Interviewer: The target is an XRE family transcriptional regulator from Pseudomonadota.

Target sequence: MSAASSVASVEQYKSALLALRDKNLPSSHFAMLRAQCRAPDTAITATQLAEAVGYESYHAANLQYGTLAFNLAGILGFTPQLMHRDGSLCWWTTLSVAGEGAAYEDAQQFHFVMRPELVQALREMRWA

Starting minibinder: MENFEGLSREEIIRILRKILRNLKEEKVPDDNVFMFLLYLADVNDEAYEIIKKALKETGIKSRKEFYRDYANGDREKKERFLEIMIEKAKE

Computed backbone of the complex, before any changes:
């Protein structure tokens, strides 16, 4: 499994999302998924997530996004391949890839870009 | 097509200078800039070496200290950290 490959199929994401709901998915985590899926190109910064959901800061949004990603990864059986330099795992890769390439060349801000299978799962479930 | 993993040291210096200029001119939200720089350091070895040297120079010893000093919105410290990164990148 590589960081460039998909994490899960659409159906695997749907099943995992329903399992999260059965484990009392916080309404703020649902709101983050919806906000990102509805954002242009499904790309969003932590600041935009904080504004959309009502978190106190981009730092709080980033931590909550990572927690959501960690919980979903556990259900999916996914282990991120991307690591921070201290060896800790980049759990956000469960939900997204980093915005790279020409569209983000001059942005100079980190963007979460939602994985297409997750976008499709959320839209088919009418969560977004 | 741009690949952050493959950026050269000179391209990283150009990016750092542009960020610093944009911060000084208040043209970018400053909180997301450091998430970008940390991602760059995670995927690019030259960027990682530069940020390590800057962290050593400033005495920052942990990720928590890094966020505390920059997440609190002290713009002058953010500008100074970028200046140190540019200095270390030229060494």
């Amino acid at each position: 499994m590589s960081a460039a490959s998909s994490v899960a199929s659409v159906e695997q994401y749907k099943s995992a999302l329903l399992a999260l709901r059965d484990k009392n998915l916080p309404s703020s985590h649902f709101a983050m998924l919806r906000a990102q899926c509805r954002a242009p190109d499904t790309a969003i910064t932590a600041t935009q997530l904080a504004e959309a959901v009502g978190y106190e800061s981009y730092h709080a949004a980033n931590l909550q996004y990572g927690t959501l990603a960690f919980n979903l990864a556990g259900i999916l059986g996914f282990t991120p391949q991307l690591m921070h330099r201290d060896g800790s795992l980049c759990w956000w890769t469960t939900l997204s890839v980093a915005g790279e390439g020409a569209a983000y060349e001059d942005a100079q801000q980190f963007h979460f870009v939602m994985r297409p299978e997750l976008v499709q799962a959320l839209r088919e479930m009418r969560w977004a | 097509m741009e690949n952050f993993e493959g950026l050269s040291r000179e391209e990283i210096i150009r990016i750092l200078r542009k960020i610093l200029r944009n911060l000084k001119e208040e043209k970018v939200p400053d909180d997301n800039v450091f998430m970008f720089l940390l991602y760059l350091a995670d995927v690019n070895d030259e960027a990682y070496e530069i940020i390590k040297k800057a962290l050593k120079e400033t005495g920052i010893k942990s990720r928590k200290e890094f966020y505390r000093d920059y997440a609190n919105g002290d713009r002058e410290k953010k500008e100074r950290f970028l200046e140190i990164m540019i200095e270390k990148a030229k060494e």

Designer: All structures and effects discussed here are computed predictions, plausible but untested by experiment.

Interviewer: What do P29F and D31Q do to the binder?

Designer: Predicted affinity is essentially unchanged, so the starting design remains our reference. Phe29 loses proline's contact with target Gln109, while Gln31 stays against target Tyr58 but drops the hydrogen bond to Thr47. Binder Tyr67 now meets Tyr58, perhaps compensating.

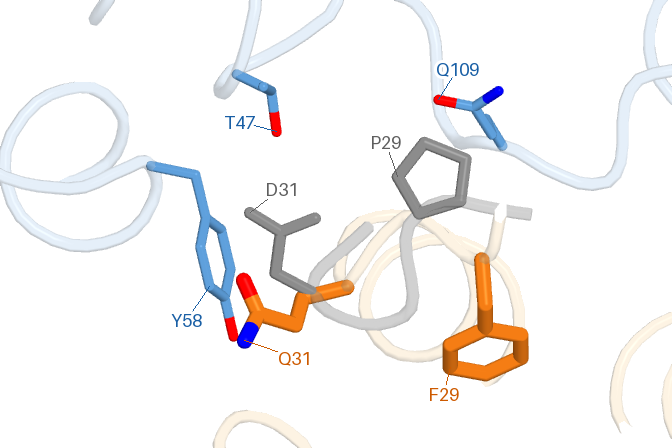
P29F and D31Q near target Thr47, Tyr58 and Gln109, with old side chains gray, new ones orange and target residues blue. Here and below, any dashes link polar atoms that lie close in one sampled model; only those that persist from model to model count as bonds in the text.

Interviewer: And D31Y, N32V and Y48Q?

Designer: They are expected to reduce affinity sharply. The original side chains hydrogen-bond to target Thr47 and lean on Arg85. The new design cannot be placed reliably, so its contacts are unknown.

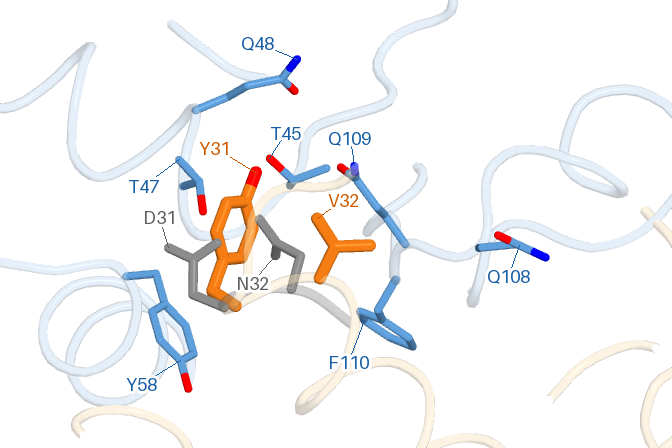
D31Y and N32V overlaid on the reference pose, near target Thr47, Tyr58 and Gln109.

Interviewer: What about P29S with M35L?

Designer: A large predicted loss, with no dependable binding arrangement. Binder Met35, on helix 2, nestles among target Ala46, Tyr58, Asn62, Phe110 and Phe112. Branched leucine may fit poorly there, though losing the loop proline could also matter.

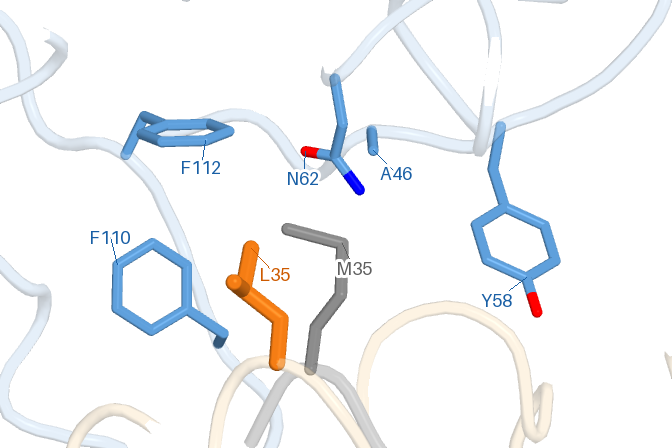
M35L among target Ala46, Tyr58, Asn62, Phe110 and Phe112.

Interviewer: How do N32F and D42G fare?

Designer: This is expected to be a far weaker binder, and its placement is uncertain. Neither new residue can supply the side-chain hydrogen bonds that Asn32 makes to target Thr47 and Asp42 to target His84.

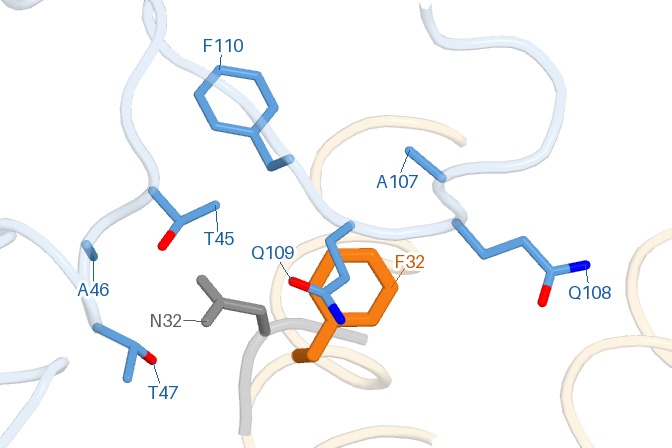
N32F overlaid on the reference pose, near target Thr47, Gln109 and Phe110.

Interviewer: And D42S with R63T?

Designer: Predicted affinity falls steeply. Both original residues rest against target His84, and shorter replacements may not reach it, but the modelled complex is too uncertain to tell.

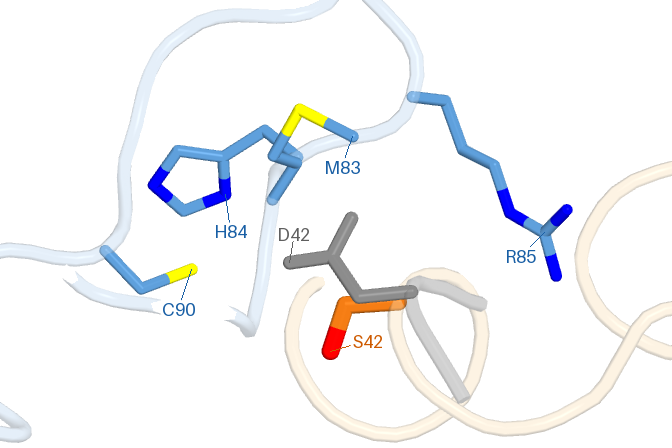
D42S overlaid on the reference pose, near target His84 and Arg85.

Interviewer: What happens with N32W and Y48W?

Designer: The pair is expected to reduce affinity greatly, leaving no trustworthy placement. Tryptophan may be too bulky for Asn32's spot between target Thr47 and Gln109.

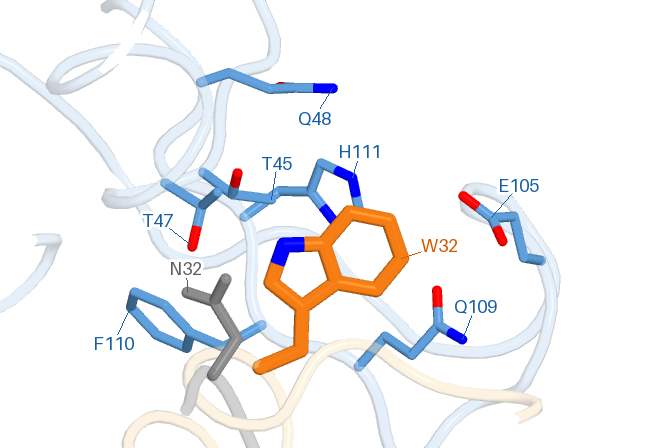
N32W near target Thr45, Thr47 and Gln109.

Interviewer: And N32D with Y48W?

Designer: These are expected to enhance affinity, and this design becomes the reference. Binder Asp32 keeps asparagine's contacts, adds packing against target Thr45, and gains hydrogen bonds to the backbone of Ala46, Thr47 and Phe110, the last through its own backbone. A small carboxylate suits threonine hydroxyls and backbone amides.

Trp48 lies against target Arg85 as tyrosine did. Binder Asn72 gains a hydrogen bond to target Tyr58, while binder Asp31 loses its bond to Thr47. Only position 32 differs from the previous design, so aspartate is favored over tryptophan there, but Trp48's share of the gain is unresolved.

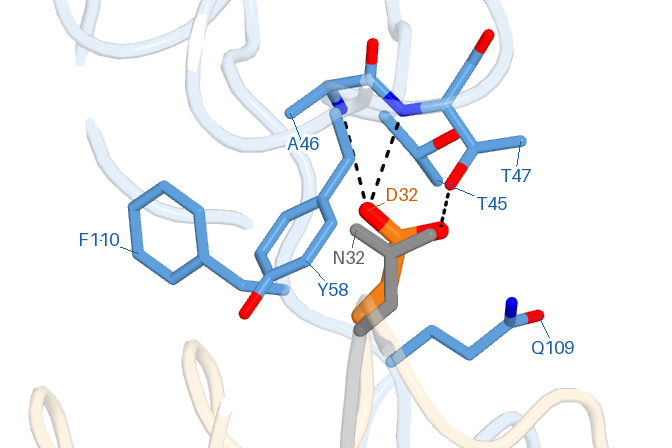
N32D near target Thr45, Ala46, Thr47 and Phe110.

Interviewer: What do F4L, V33S and T58V do?

Designer: They bring a predicted gain, and all three enter the reference. In the binder's opening loop, Leu4 only grazes target Glu105, whereas phenylalanine packed against Glu100 and Glu105. Ser33 brushes target Gln108 and Gln109, and Val58 makes no lasting contact. Binder Asn72 now meets target His59, but these contacts hardly explain the gain.

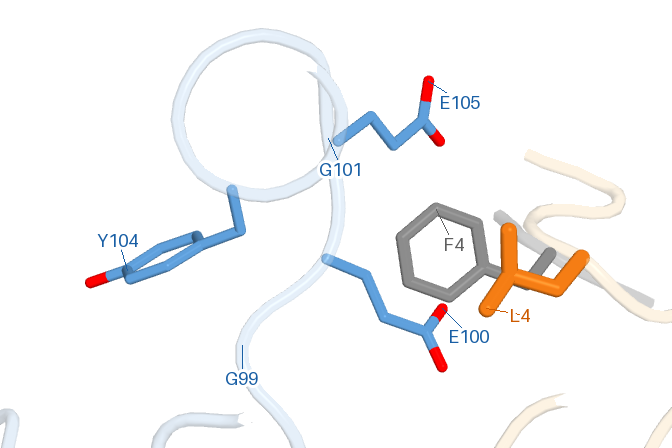
F4L near target Glu100 and Glu105.

Interviewer: How about N3K, D31N and F36L?

Designer: That is expected to be a weaker binder. Lys3 scarcely reaches target Glu100, Asn31 still meets target Tyr58, and Leu36 retains phenylalanine's target partners, Gln108, Gln109 and Phe110. Elsewhere, binder Asp32 and Tyr67 lose their packing against target Thr47 and His59, respectively, which may contribute.

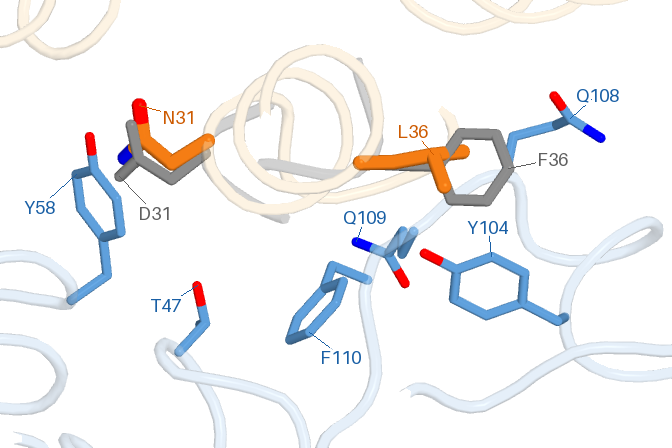
F36L and D31N near target Tyr58, Gln108, Gln109 and Phe110.

Interviewer: And M35N with E57K?

Designer: The predicted loss is large. Asn35 keeps target Tyr58 and hydrogen-bonds to Asn62, but gives up Ala46 and Phe110. Binder position 57 has no stable contact either way, so lost hydrophobic packing is the likelier cause.

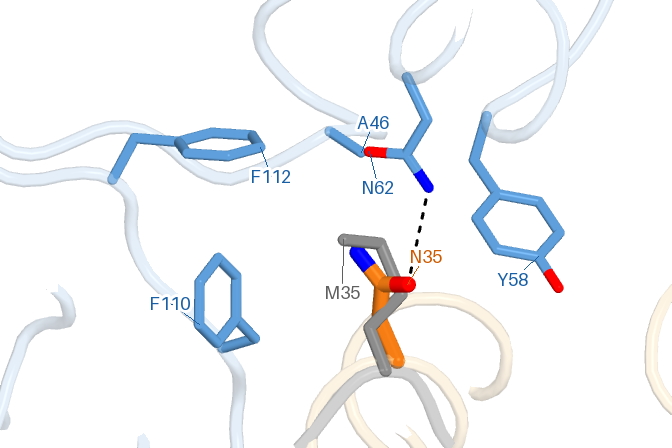
M35N among target Ala46, Tyr58, Asn62 and Phe110.

Interviewer: What if M35N comes with P29D?

Designer: Affinity is expected to drop, though less severely. Asp29 keeps proline's contact with target Thr47 and adds a backbone hydrogen bond to Gln109. Asn35 here retains target Phe110 but still misses Ala46. Either difference might soften the loss.

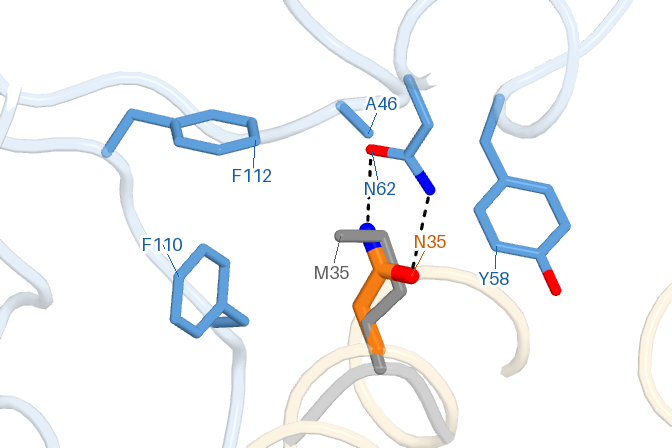
M35N beside target Tyr58, Asn62 and Phe110.

Interviewer: And M35N, F36L and A47M together?

Designer: They are expected to make a much weaker binder. Asn35 holds only target Tyr58, although Leu36 adds target Tyr104. Met47 has no consistent partner, and binder Asp42 loses its hydrogen bond to the target's Arg85 backbone. Reduced packing at position 35 is again a plausible cause.

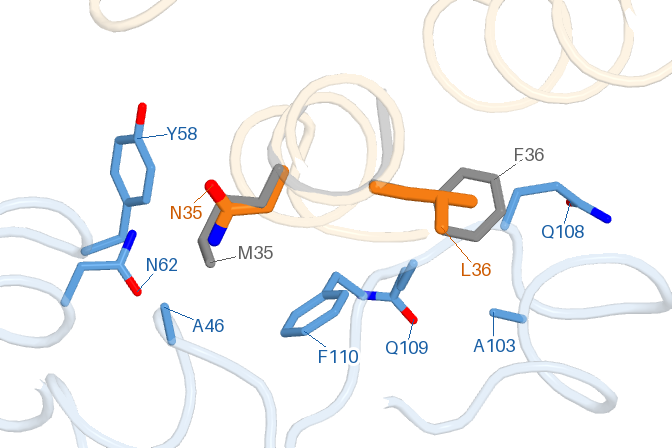
F36L and M35N near target Tyr58, Gln108 and Phe110.

Interviewer: What comes of D31N, V43I and E57K?

Designer: A predicted loss. Asn31 stays on target Tyr58, Ile43 only skims the target, and Lys57 finds no steady partner. Binder Arg63 gains a hydrogen bond to target His84, but binder Asp32 and Tyr67 lose the same packing as in the earlier D31N design, possibly implicating that shared substitution.

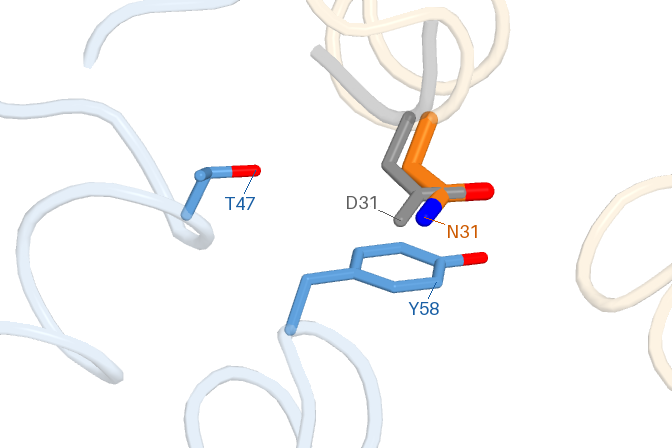
D31N near target Thr47 and Tyr58.

Interviewer: How do L4F, D31E and D32N compare?

Designer: They are expected to reduce affinity greatly, and no reliable complex emerges. Reverting Asp32 may weaken its hydrogen bonds around target Thr45 and Thr47. However, the starting design accommodates both Phe4 and Asn32, so the longer Glu31 may share responsibility.

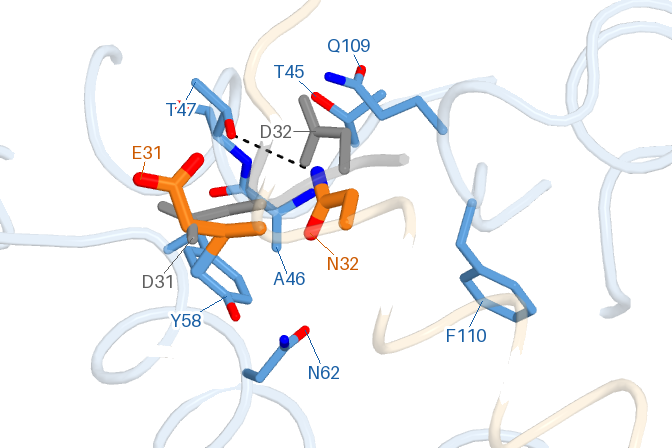
D32N and D31E near target Thr45, Thr47 and Tyr58.

Interviewer: And D31N with M35N?

Designer: Modelled binding is far weaker. Asn31 keeps target Tyr58, while Asn35 bonds to target Asn62 but loses Ala46. Binder Asn22 and Tyr67 also release target Ala107 and His59. A new hydrogen bond apparently cannot make up for these losses.

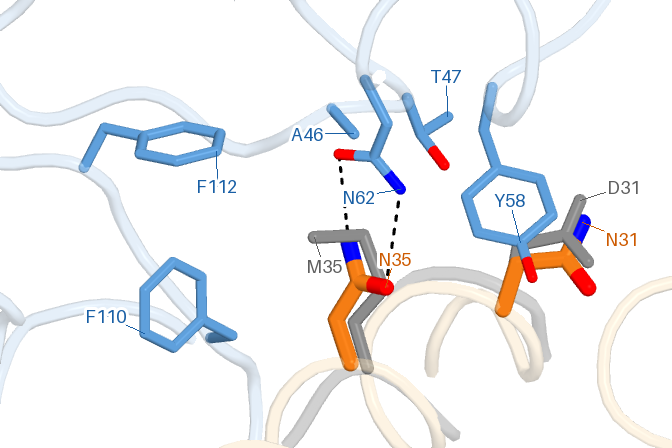
M35N and D31N near target Ala46, Tyr58 and Asn62.

Interviewer: What about D31P and N44Q?

Designer: They give a large predicted loss. Pro31 preserves the contact with target Tyr58, and Gln44 its backbone bond to target Arg85. Yet binder Pro29 and Asp32 stop packing against target Thr47, suggesting that proline disturbs the beginning of helix 2.

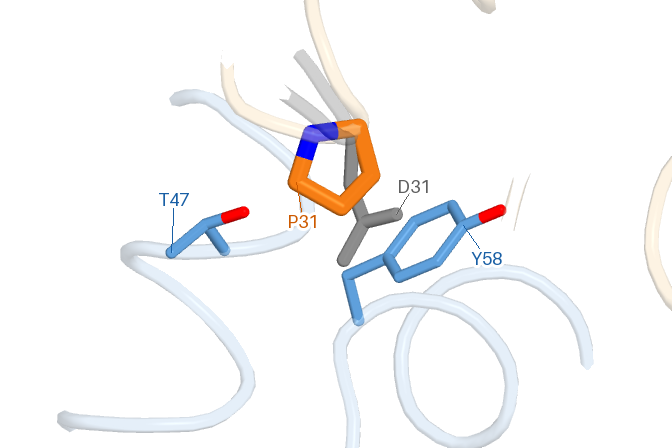
D31P near target Thr47 and Tyr58.

Interviewer: And V28I with D42E?

Designer: This is expected to be a weaker binder. Glu42 reproduces aspartate's bonds to target His84 and Arg85. Ile28 meets target Gln109 more loosely than valine did, and binder Asn22 loses its bond to the target's Ala107 backbone. Neither substitution can be singled out.

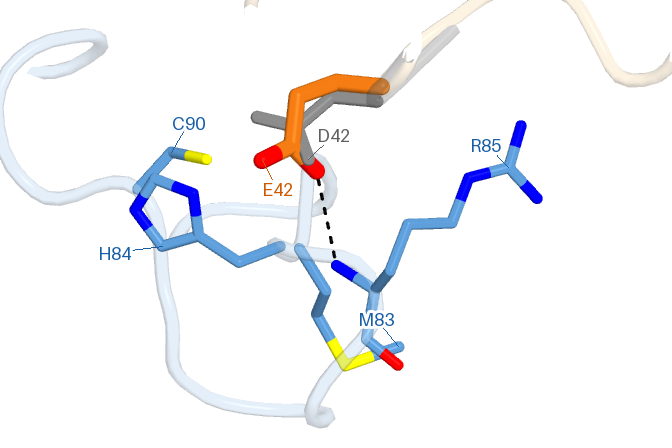
D42E near target His84 and Arg85.

Interviewer: What do D31E and Y39M do?

Designer: Expected affinity drops sharply. Glu31 still meets target Tyr58. Binder Tyr39 lies against target Trp92, Ala98, Glu100 and Phe110 and hydrogen-bonds to Glu100, whereas methionine keeps only Phe110. Losing the ring and hydroxyl probably matters, though Glu31 may contribute.

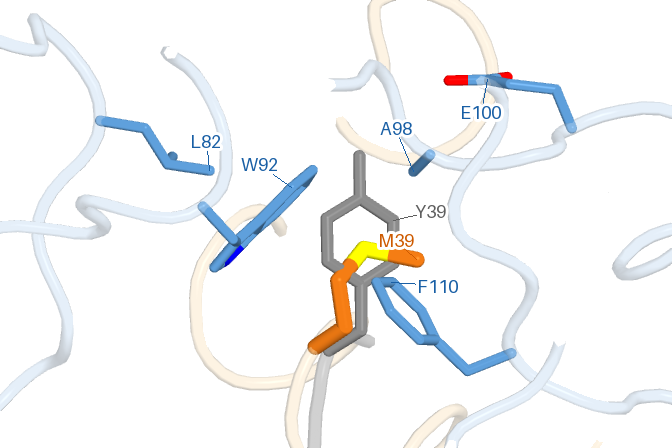
Y39M near target Trp92, Ala98, Glu100 and Phe110.

Interviewer: Which design is best overall?

Designer: The one carrying F4L, N32D, V33S, Y48W and T58V, which is expected to bind far more strongly than the start.

Its sequence: MENLEGLSREEIIRILRKILRNLKEEKVPDDDSFMFLLYLADVNDEAWEIIKKALKEVGIKSRKEFYRDYANGDREKKERFLEIMIEKAKE

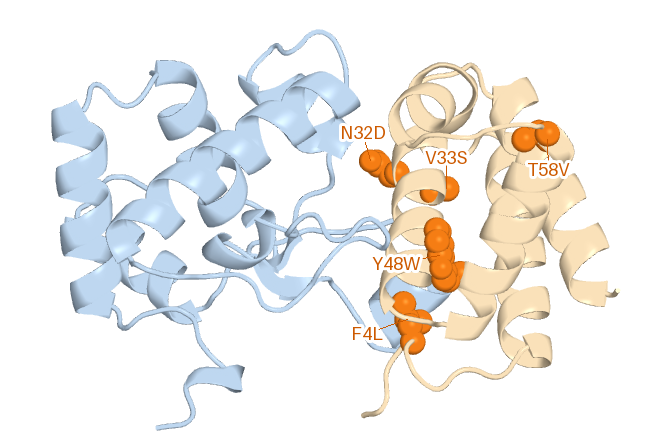
The final complex, with the target pale blue, the binder pale orange and substituted side chains as orange spheres.

Interviewer: What does this target want from a binder?

Designer: The predictions favor an interface built on helix 2. That means a small aspartate at 32 for target Thr45 and Thr47, a flexible, hydrophobic methionine at 35 between target Ala46, Tyr58 and Phe110, and tyrosine at 39 for target Trp92 and Glu100. They also favor keeping binder Asp31 and Phe36, with Asp42 bonding to target His84 and Arg85. That arginine forms a salt bridge with binder Asp45 and rests against binder Trp48.

They disfavor designs with hydrophobic residues at 32, asparagine or leucine at 35, methionine at 39, or a shortened side chain at 42. Because the substitutions come in groups, each of these preferences remains an inference.